CcdB is a bacterial toxin that poisons DNA gyrase. The site considered here combined a largely hydrophobic patch, exposed strand backbone and surrounding loops bearing polar and charged side chains. The binder was a 115-residue nanobody, and both chains were numbered sequentially rather than by an antibody scheme.

Target sequence: MSQFTLYKNKDKSSAKTYPYFVNVQSDLLDNLNTRLVIPLTPIDLLDKKAPSHLCPTIHIDEGDFVMLTQQMTSVPVKILTDPVNELSTFRNEIIAAIDFLVTGI

Starting nanobody: QVQLQESGGGLVQAGGSLRLSCAVSGITVGPANTYWYRQAPGKQRELVAIINIFGFTDYADSAKGRFTISRDNTKNTVYLQMDNLKPEDTAVYYCNALPLVDNYWGQGTQVTVSS

Computed backbone of the complex, before any changes:
Amino acid sequence: MSQFTLYKNKDKSSAKTYPYFVNVQSDLLDNLNTRLVIPLTPIDLLDKKAPSHLCPTIHIDEGDFVMLTQQMTSVPVKILTDPVNELSTFRNEIIAAIDFLVTGI
Amino acid sequence: QVQLQESGGGLVQAGGSLRLSCAVSGITVGPANTYWYRQAPGKQRELVAIINIFGFTDYADSAKGRFTISRDNTKNTVYLQMDNLKPEDTAVYYCNALPLVDNYWGQGTQVTVSS
């Protein structure tokens, strides 16, 4: 359950809109019972442009997605069951999006 | 155009129950992180309950054990069931939802609990 691992969303009520989510919690906090995650939505679901700095576009083998940084949320660790990819190559963009959410810079 | 409409407020005697609704219209995108807040006259707005996009819930200490947040995805509606109401629960209750890249607030619904 490492940082920047992409997981498949198995919750049927939300998976169509948010098929994946990424763990952004530091591995130094792995003894907590929760993880901070950011959902990904298919780019085709957005009727209007997302702010690109805040909501990076993620192009991967699974498809084209927008990371909805402002929807960052806490989940029980038990739902991180289906790792499907690693987003380490997007680390700088993900961290910049989180920094922008927090500081506005 | 996306709109949030709160309903279900009103006047109720202490010990009674109310069910608030937060209905989202104008979009068909699945669940959103949704929050219930309340604000009593002369007091700061406070978070009461949260339901996230995955259906996990959390509550303020003042609401735990008495309030239950839930979601009906077929109606795009989030509910706040309020049981064993107390006069200190008297407030305007606001729904806040974050569908996709947006942030929406309802107009508020008044809850008044008489002793």

Every structure and binding outcome below was a computed prediction, with no experiment behind it.

In the starting model, CDR1 lay against target S13, S14, Y18 and Q71. CDR2 hydrogen-bonded to target T73 and S74 and covered the patch around F21 and V75, while CDR3 reached target T41, L46, K48, A50, Q70 and Q71. Each mutant was built on the best design so far, called the parent, and compared with it.

The V29I+F56L+L98M mutant was predicted to bind far less strongly than the parent. No reliable complex emerged, so its contacts could not be read. In the parent, binder V29 only grazed target T17, L98 made a backbone hydrogen bond to target Q71, and F56 in CDR2 rested on target V75, P76 and I79. Leucine may have covered that surface less well than a flat ring, but the mutations could not be judged separately.

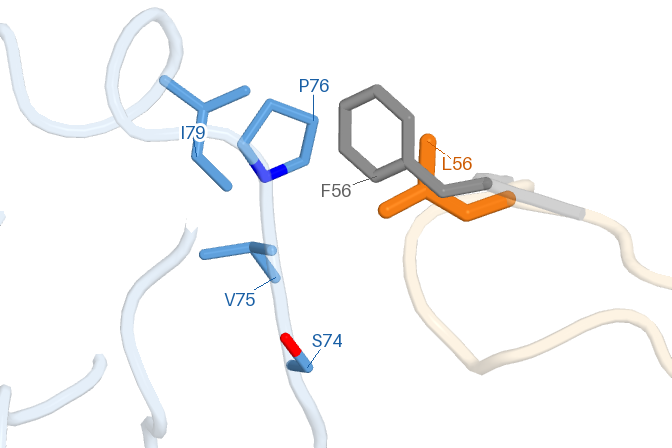
F56L beside target S74, V75, P76 and I79, with the old side chain gray, the new one orange and target residues blue, as in all close-ups. Here and below, any dashes link polar atoms that lie close in one sampled model; the text goes by what most predictions agree on, which may be fewer bonds.

With V29T+P31T+V101E applied, binding was expected to weaken sharply, and the binder's placement became uncertain. Binder P31 had lain against target S13 and S14, with a backbone hydrogen bond to Y18, while V101 had touched target A50. Putting a charge against that small nonpolar side chain was one plausible cost, and reshaping CDR1 was another.

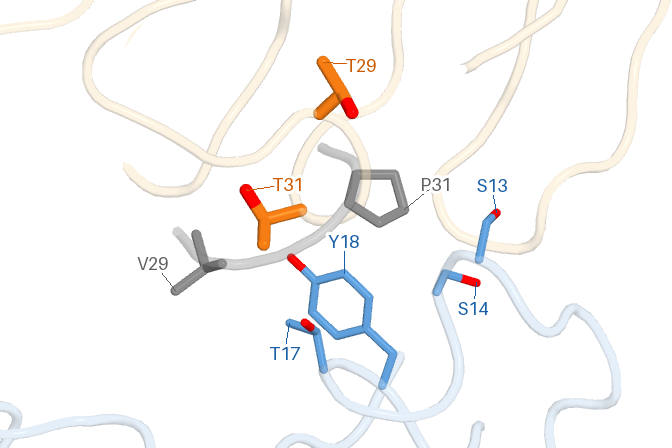
P31T and V29T near target S13, S14, T17 and Y18.

Computationally, N33L+N52K+F56I bound very unfavorably compared with the parent, and gave no dependable pose. Binder N33 had hydrogen-bonded to the backbone of target Q71, and N52 to target T73 and the S74 backbone. Leucine cannot form side-chain hydrogen bonds, and lysine probably could not reproduce the geometry of a short amide. The ring at binder position 56 was also gone.

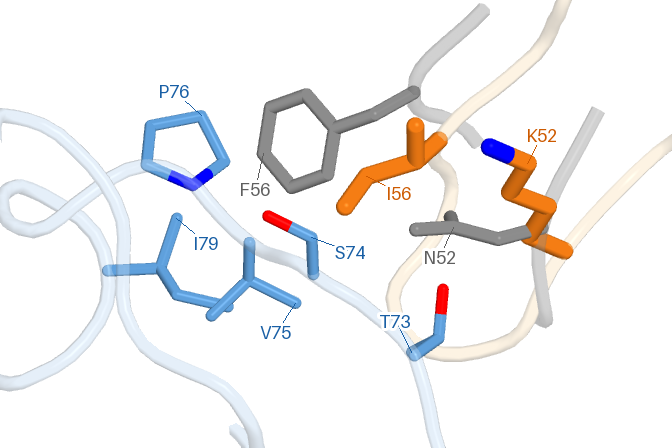
F56I and N52K beside target T73, S74, V75, P76 and I79.

The N52I+L100F+D102F mutant was predicted to bind much worse and could not be placed with confidence. It removed both the binder's N52 amide and the D102 carboxylate, which had formed a salt bridge with target K48. It also enlarged L100, which had nestled against target T41 and L46. Either lost polar partner, or crowding in CDR3, could have contributed.

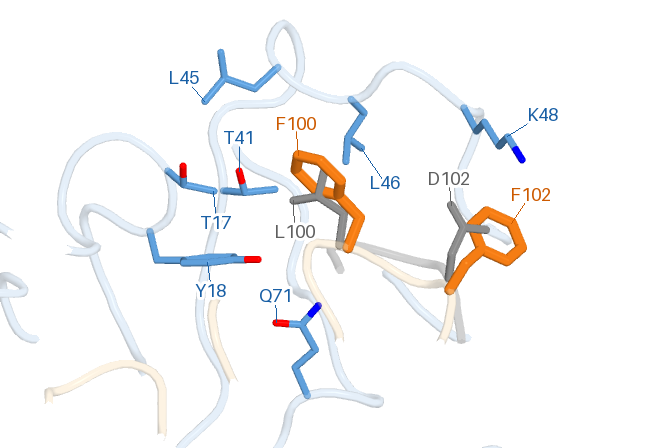
L100F and D102F among target T17, Y18, T41, L45, L46, K48 and Q71.

P31H+F56Y+P99R was modelled as binding far more weakly, again without a settled pose. Binder P99 had only brushed target Q71, and arginine added a positive charge to the loop that faced target K48. Histidine added bulk where P31 had met target S13 and S14, and tyrosine put a hydroxyl on the ring beside target V75. Which change mattered remained unresolved.

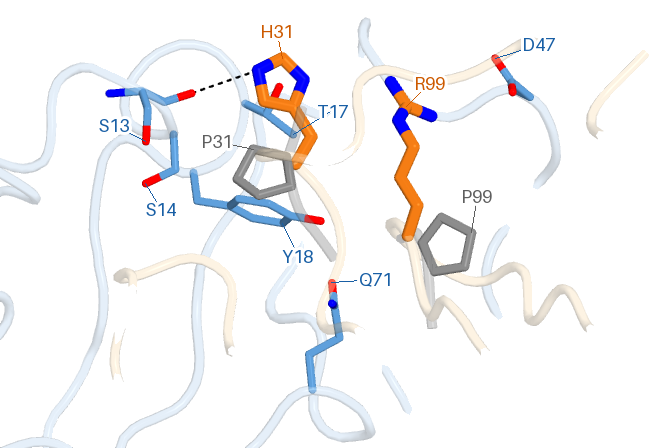
P31H and P99R near target S13, S14, T17, Y18, D47 and Q71.

Introducing F54H+F56L+L100D was expected to weaken binding greatly, and no trustworthy complex was obtained. Binder F54 had sat among target N9, F21, T73 and V75. Histidine made that ring more polar, leucine removed the nearby ring, and aspartate put a charge where L100 had met target L46. Hydrophobic contact probably suffered in both CDR2 and CDR3.

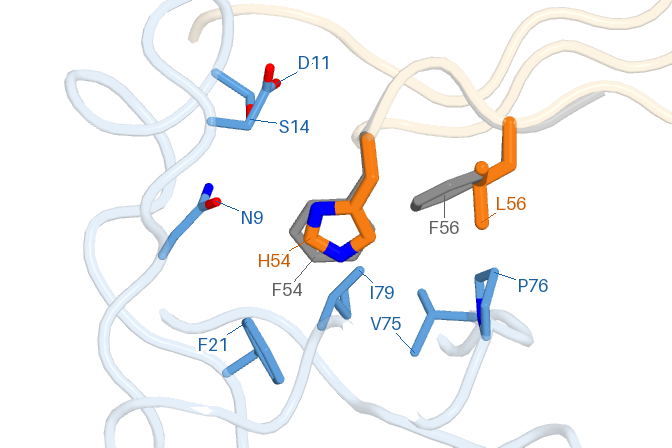
F54H and F56L, laid onto the parent's pose, near target N9, D11, S14, F21, V75, P76 and I79.

In the calculations, P31E+P99Y+V101L bound favorably relative to the parent and replaced it. Binder E31 kept the backbone hydrogen bond to target Y18 and exchanged packing on S13 and S14 for a hydrogen bond to T17. L101 extended beyond target A50 to L46 and K48, while Y99 made only glancing contact. Binder F54, L98 and L100 gained packing, although N33 lost its bond to the target Q71 backbone and N52 let go of target T73. The longer side chains at 31 and 101 offered plausible explanations, but neither was tested alone.

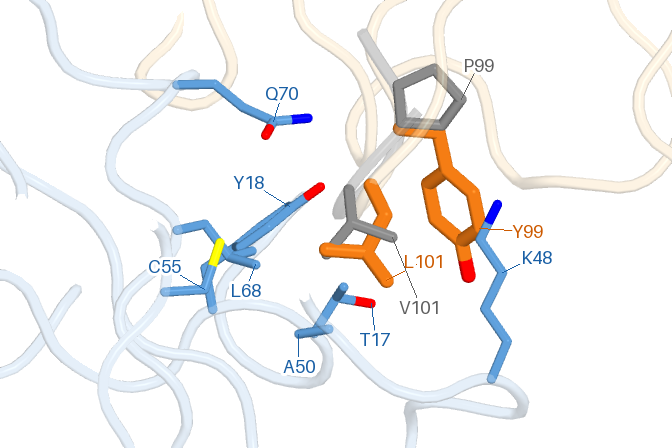
V101L and P99Y near target T17, Y18, K48, A50, C55, L68 and Q70.

The N33Q mutant was predicted to bind better and became the parent. Binder N33 had by then been hydrogen-bonding to target Q71, whereas glutamine, one methylene longer, reached T73. Binder N52 also recovered its bonds to target T73 and the S74 backbone, along with its packing on T73. This gain belonged to a single CDR1 mutation, which apparently helped CDR2 settle against the target strand.

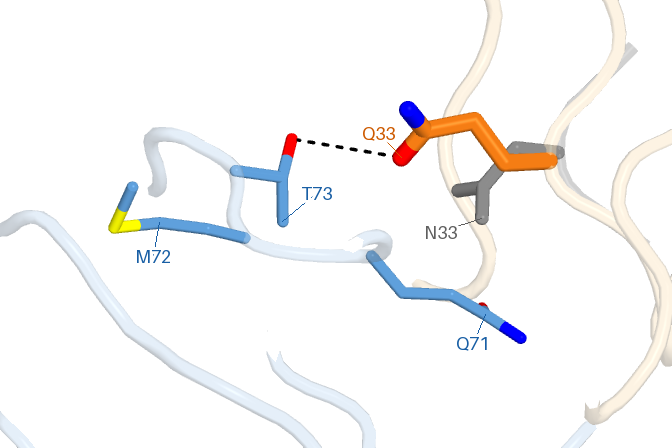
N33Q beside target Q71, M72 and T73.

G30S+G55D+Y99V was predicted to bind less strongly than the parent. Binder S30 gained packing on target S13 and a hydrogen bond to its backbone, but framework R71 of the binder lost its own bond to S13, and F54 lost touch with target V37. Binder D55 sat near target D11, where like charges may have repelled, and V99 remained peripheral. Replacing glycines may also have strained the loops, outweighing the new contacts.

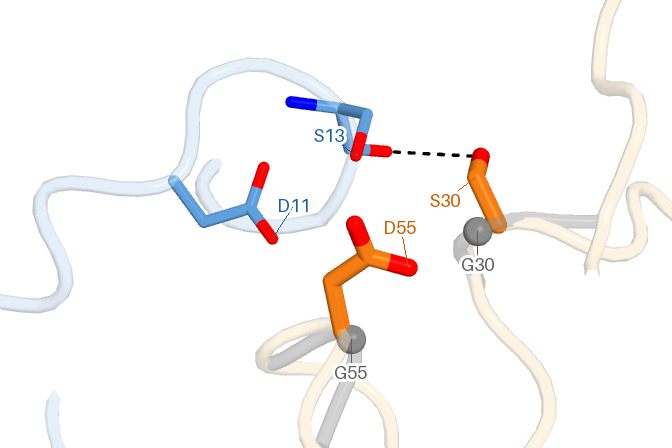
G30S and G55D near target D11 and S13.

With D58E applied, binding was expected to stay about the same, and the parent was kept. Neither aspartate nor glutamate at this CDR2 position held a lasting contact with the target, so lengthening the side chain without altering its charge had little to act on.

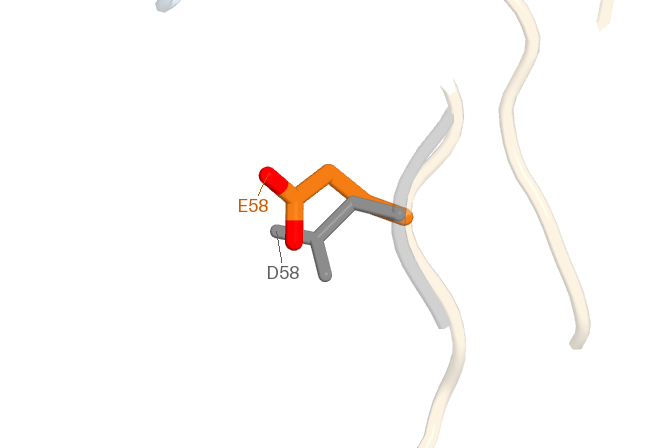
D58E, with no target residue close enough to be drawn.

Computationally, F56Y+L98F+Y99M bound unfavorably against the parent. Binder Y56 still lay on target P76 and I79 but no longer on V75, and F98 kept target Q70 but lost the packing on Q71. M99 touched the target as lightly as tyrosine had. Binder Q33 gained a hydrogen bond to the target Q71 backbone, which apparently did not make up for the poorer fit of the larger side chains.

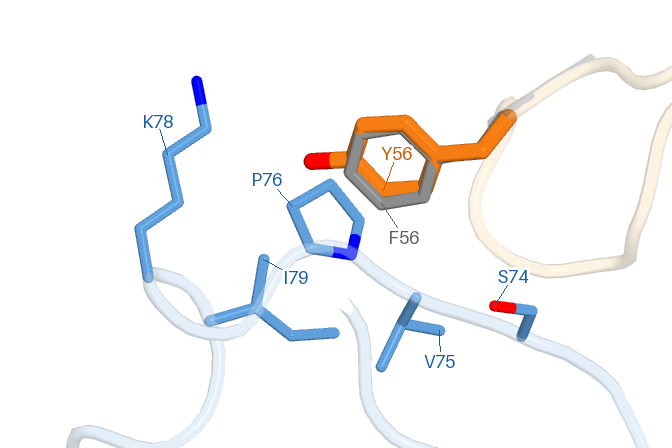
F56Y beside target S74, V75, P76, K78 and I79.

The T28S+F54W+D58E mutant bound better in the model and was carried forward whole. Binder W54 kept the packing on target N9, F21, V37, T73 and V75, gave up I79, reached D11 and hydrogen-bonded to N9. An indole suits such a mixed site because it offers both a broad nonpolar face and an NH donor. Nearby, binder I53 lost target P39 and traded a backbone bond to S14 for packing, while R71 lost its bond to target S13 and L101 gained target L68. Binder S28 had no lasting contact and E58 only skimmed target S74, making tryptophan the likeliest, though unproven, source of the gain.

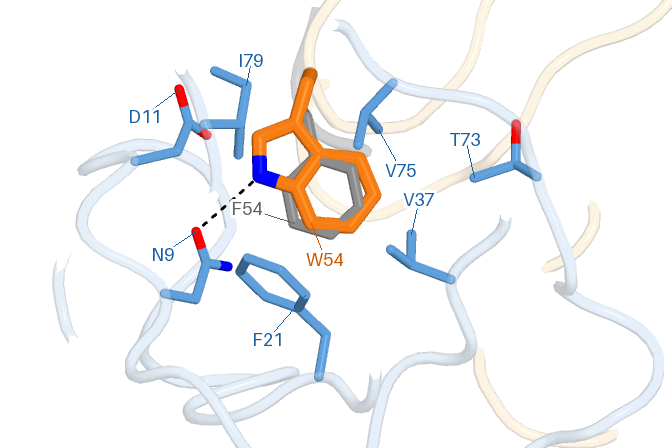
F54W among target N9, D11, F21, V37, T73, V75 and I79.

L98M+L100F+L101V was computed to bind far less strongly. Binder M98 preserved the packing on target Q70 and Q71. F100 added target L68, and its backbone exchanged a bond to Y18 for one to Q70. The clearest loss was at binder position 101, where valine retained only target A50 and gave up L46, K48 and L68. That fitted the earlier gain with leucine, although the contacts did not fully explain so large a drop.

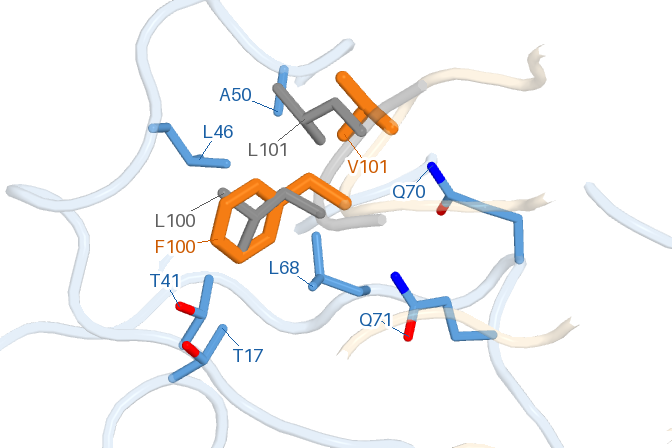
L100F and L101V among target T17, T41, L46, A50, L68, Q70 and Q71.

Applying Q33R+W54F+Y99P was expected to weaken binding severely. Binder R33 left target T73 for the backbones of Q71 and M72, F54 lacked the bond to target N9 and the packing on D11, and P99 touched little. Binder L98 also came away from target Q70 and Q71. Gains elsewhere, including a salt bridge between binder R71 and target D11, did not compensate. Since F54 and P99 had both been present in earlier parents, arginine was a suspect, but the reversions may have cost something too.

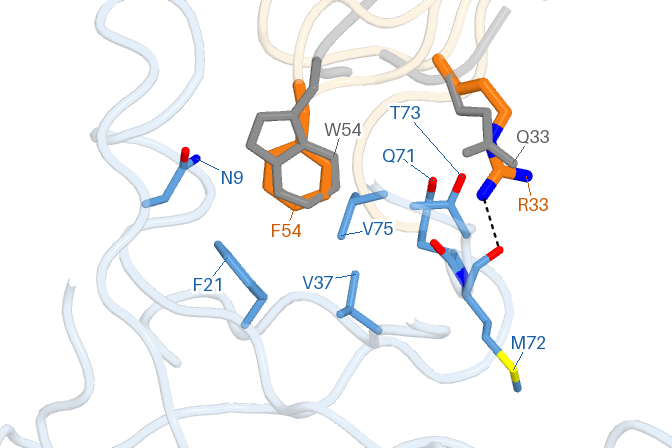
W54F and Q33R near target N9, F21, V37, Q71, M72, T73 and V75.

In the calculations, N52H compared very unfavorably with the parent, and the binder no longer took up a clear position. Binder N52 had fitted against target T73 while hydrogen-bonding to it and to the S74 backbone. Histidine can also form hydrogen bonds, so polarity alone appeared insufficient. Together with the mutants containing lysine or isoleucine here, this suggested that the size and geometry of asparagine mattered.

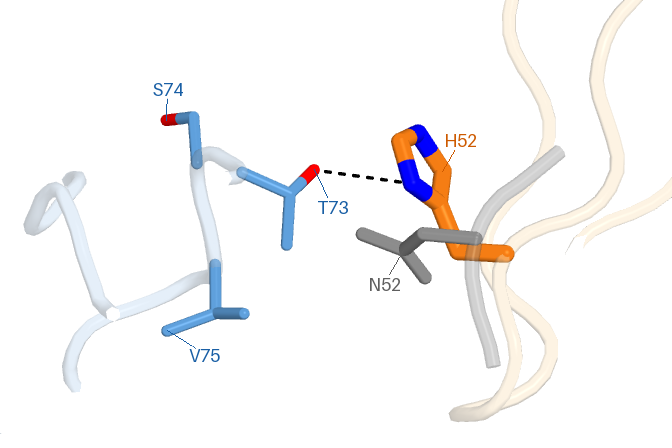
N52H beside target T73, S74 and V75.

The L98D+L100W+L101P mutant was predicted to bind much worse, with no credible pose. These CDR3 leucines had together covered a stretch of the target that included T17, Y18, T41, L46, A50, L68, Q70 and Q71. Aspartate introduced charge, tryptophan added considerable bulk and proline constrained the backbone, any of which could have spoiled the fit.

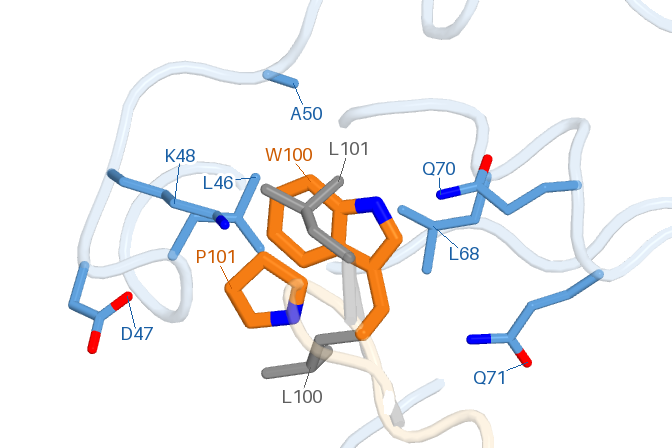
L100W and L101P, laid onto the parent's pose, near target L46, D47, K48, A50, L68, Q70 and Q71.

G30N+E31D+D102M was modelled as binding far more weakly, and its placement was unresolved. Binder G30 had only grazed target S13 and S14, but glycine may have helped shape the loop. Aspartate at 31 may have been too short for the bond to target T17, and methionine at 102 could not form the salt bridge with target K48.

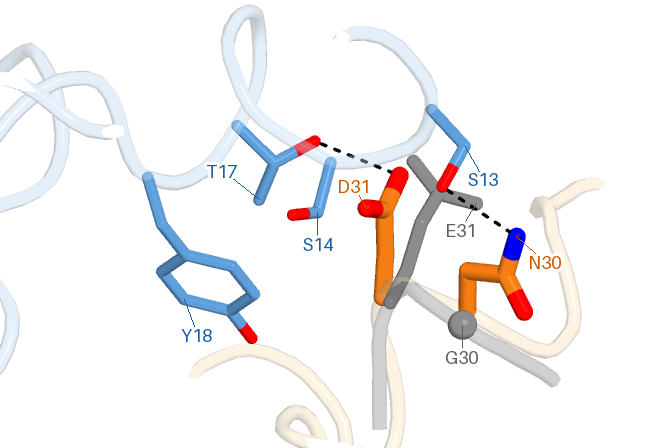
E31D and G30N near target S13, S14, T17 and Y18.

With L98N applied, binding was expected to weaken, and the parent stayed. Binder L98 had packed against target Q70 and Q71, whereas asparagine scarcely reached them. A new backbone bond from binder L100 to target Q70 did not offset this. Although glutamines are polar, their methylene groups offer a packing surface, which leucine seemed to use better.

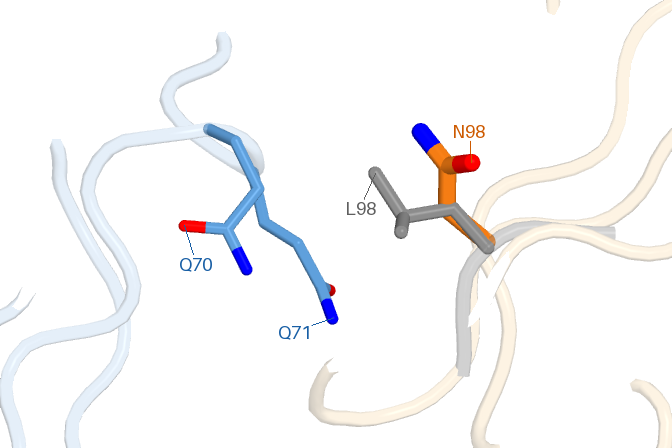
L98N beside target Q70 and Q71.

The best design overall was therefore T28S+P31E+N33Q+F54W+D58E+P99Y+V101L. It was predicted to bind far better than the starting nanobody, with a confidently modelled interface.

Final nanobody: QVQLQESGGGLVQAGGSLRLSCAVSGISVGEAQTYWYRQAPGKQRELVAIINIWGFTEYADSAKGRFTISRDNTKNTVYLQMDNLKPEDTAVYYCNALYLLDNYWGQGTQVTVSS

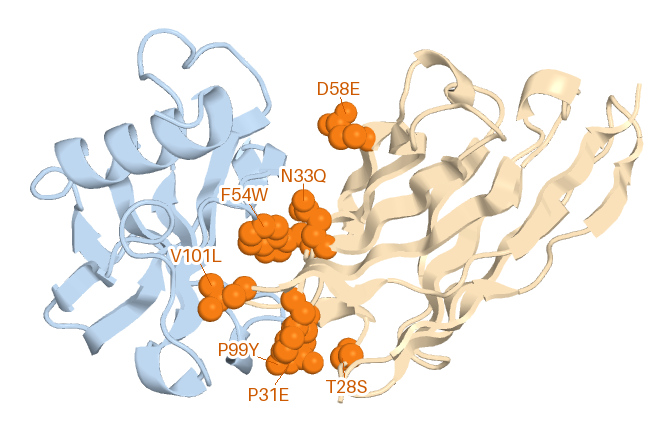
The whole final complex, with the target pale blue, the binder pale orange and the side chains that differ from the start as orange spheres.

The predictions favored a binder that combined fitted hydrophobic side chains with precisely placed polar ones. In CDR2, that meant tryptophan at 54 to cover target F21, V37 and V75 while bonding to N9, phenylalanine at 56 on target V75, P76 and I79, and isoleucine at 53 against target S14 and Y18. The target strand around T73 and S74 was best met by amides, glutamine at binder position 33 and asparagine at 52, while glutamate at 31 reached target T17. In CDR3, the predictions favored leucines at 98, 100 and 101, spanning the target from Y18 and L46 to A50 and Q71, with aspartate at 102 opposite target K48. Binder positions 28, 58 and 99 made little direct contact.

The clearest changes to avoid, each tested alone, were histidine at binder position 52 and asparagine at 98. Combined mutants gave weaker grounds for avoiding any other replacement of N52, changes to F56, bulk or charge at 100, a shorter side chain at 101, and loss of D102 or the glycines at 30 and 55. In these models, an added hydrogen bond or salt bridge did not rescue a mutant that had lost packing elsewhere.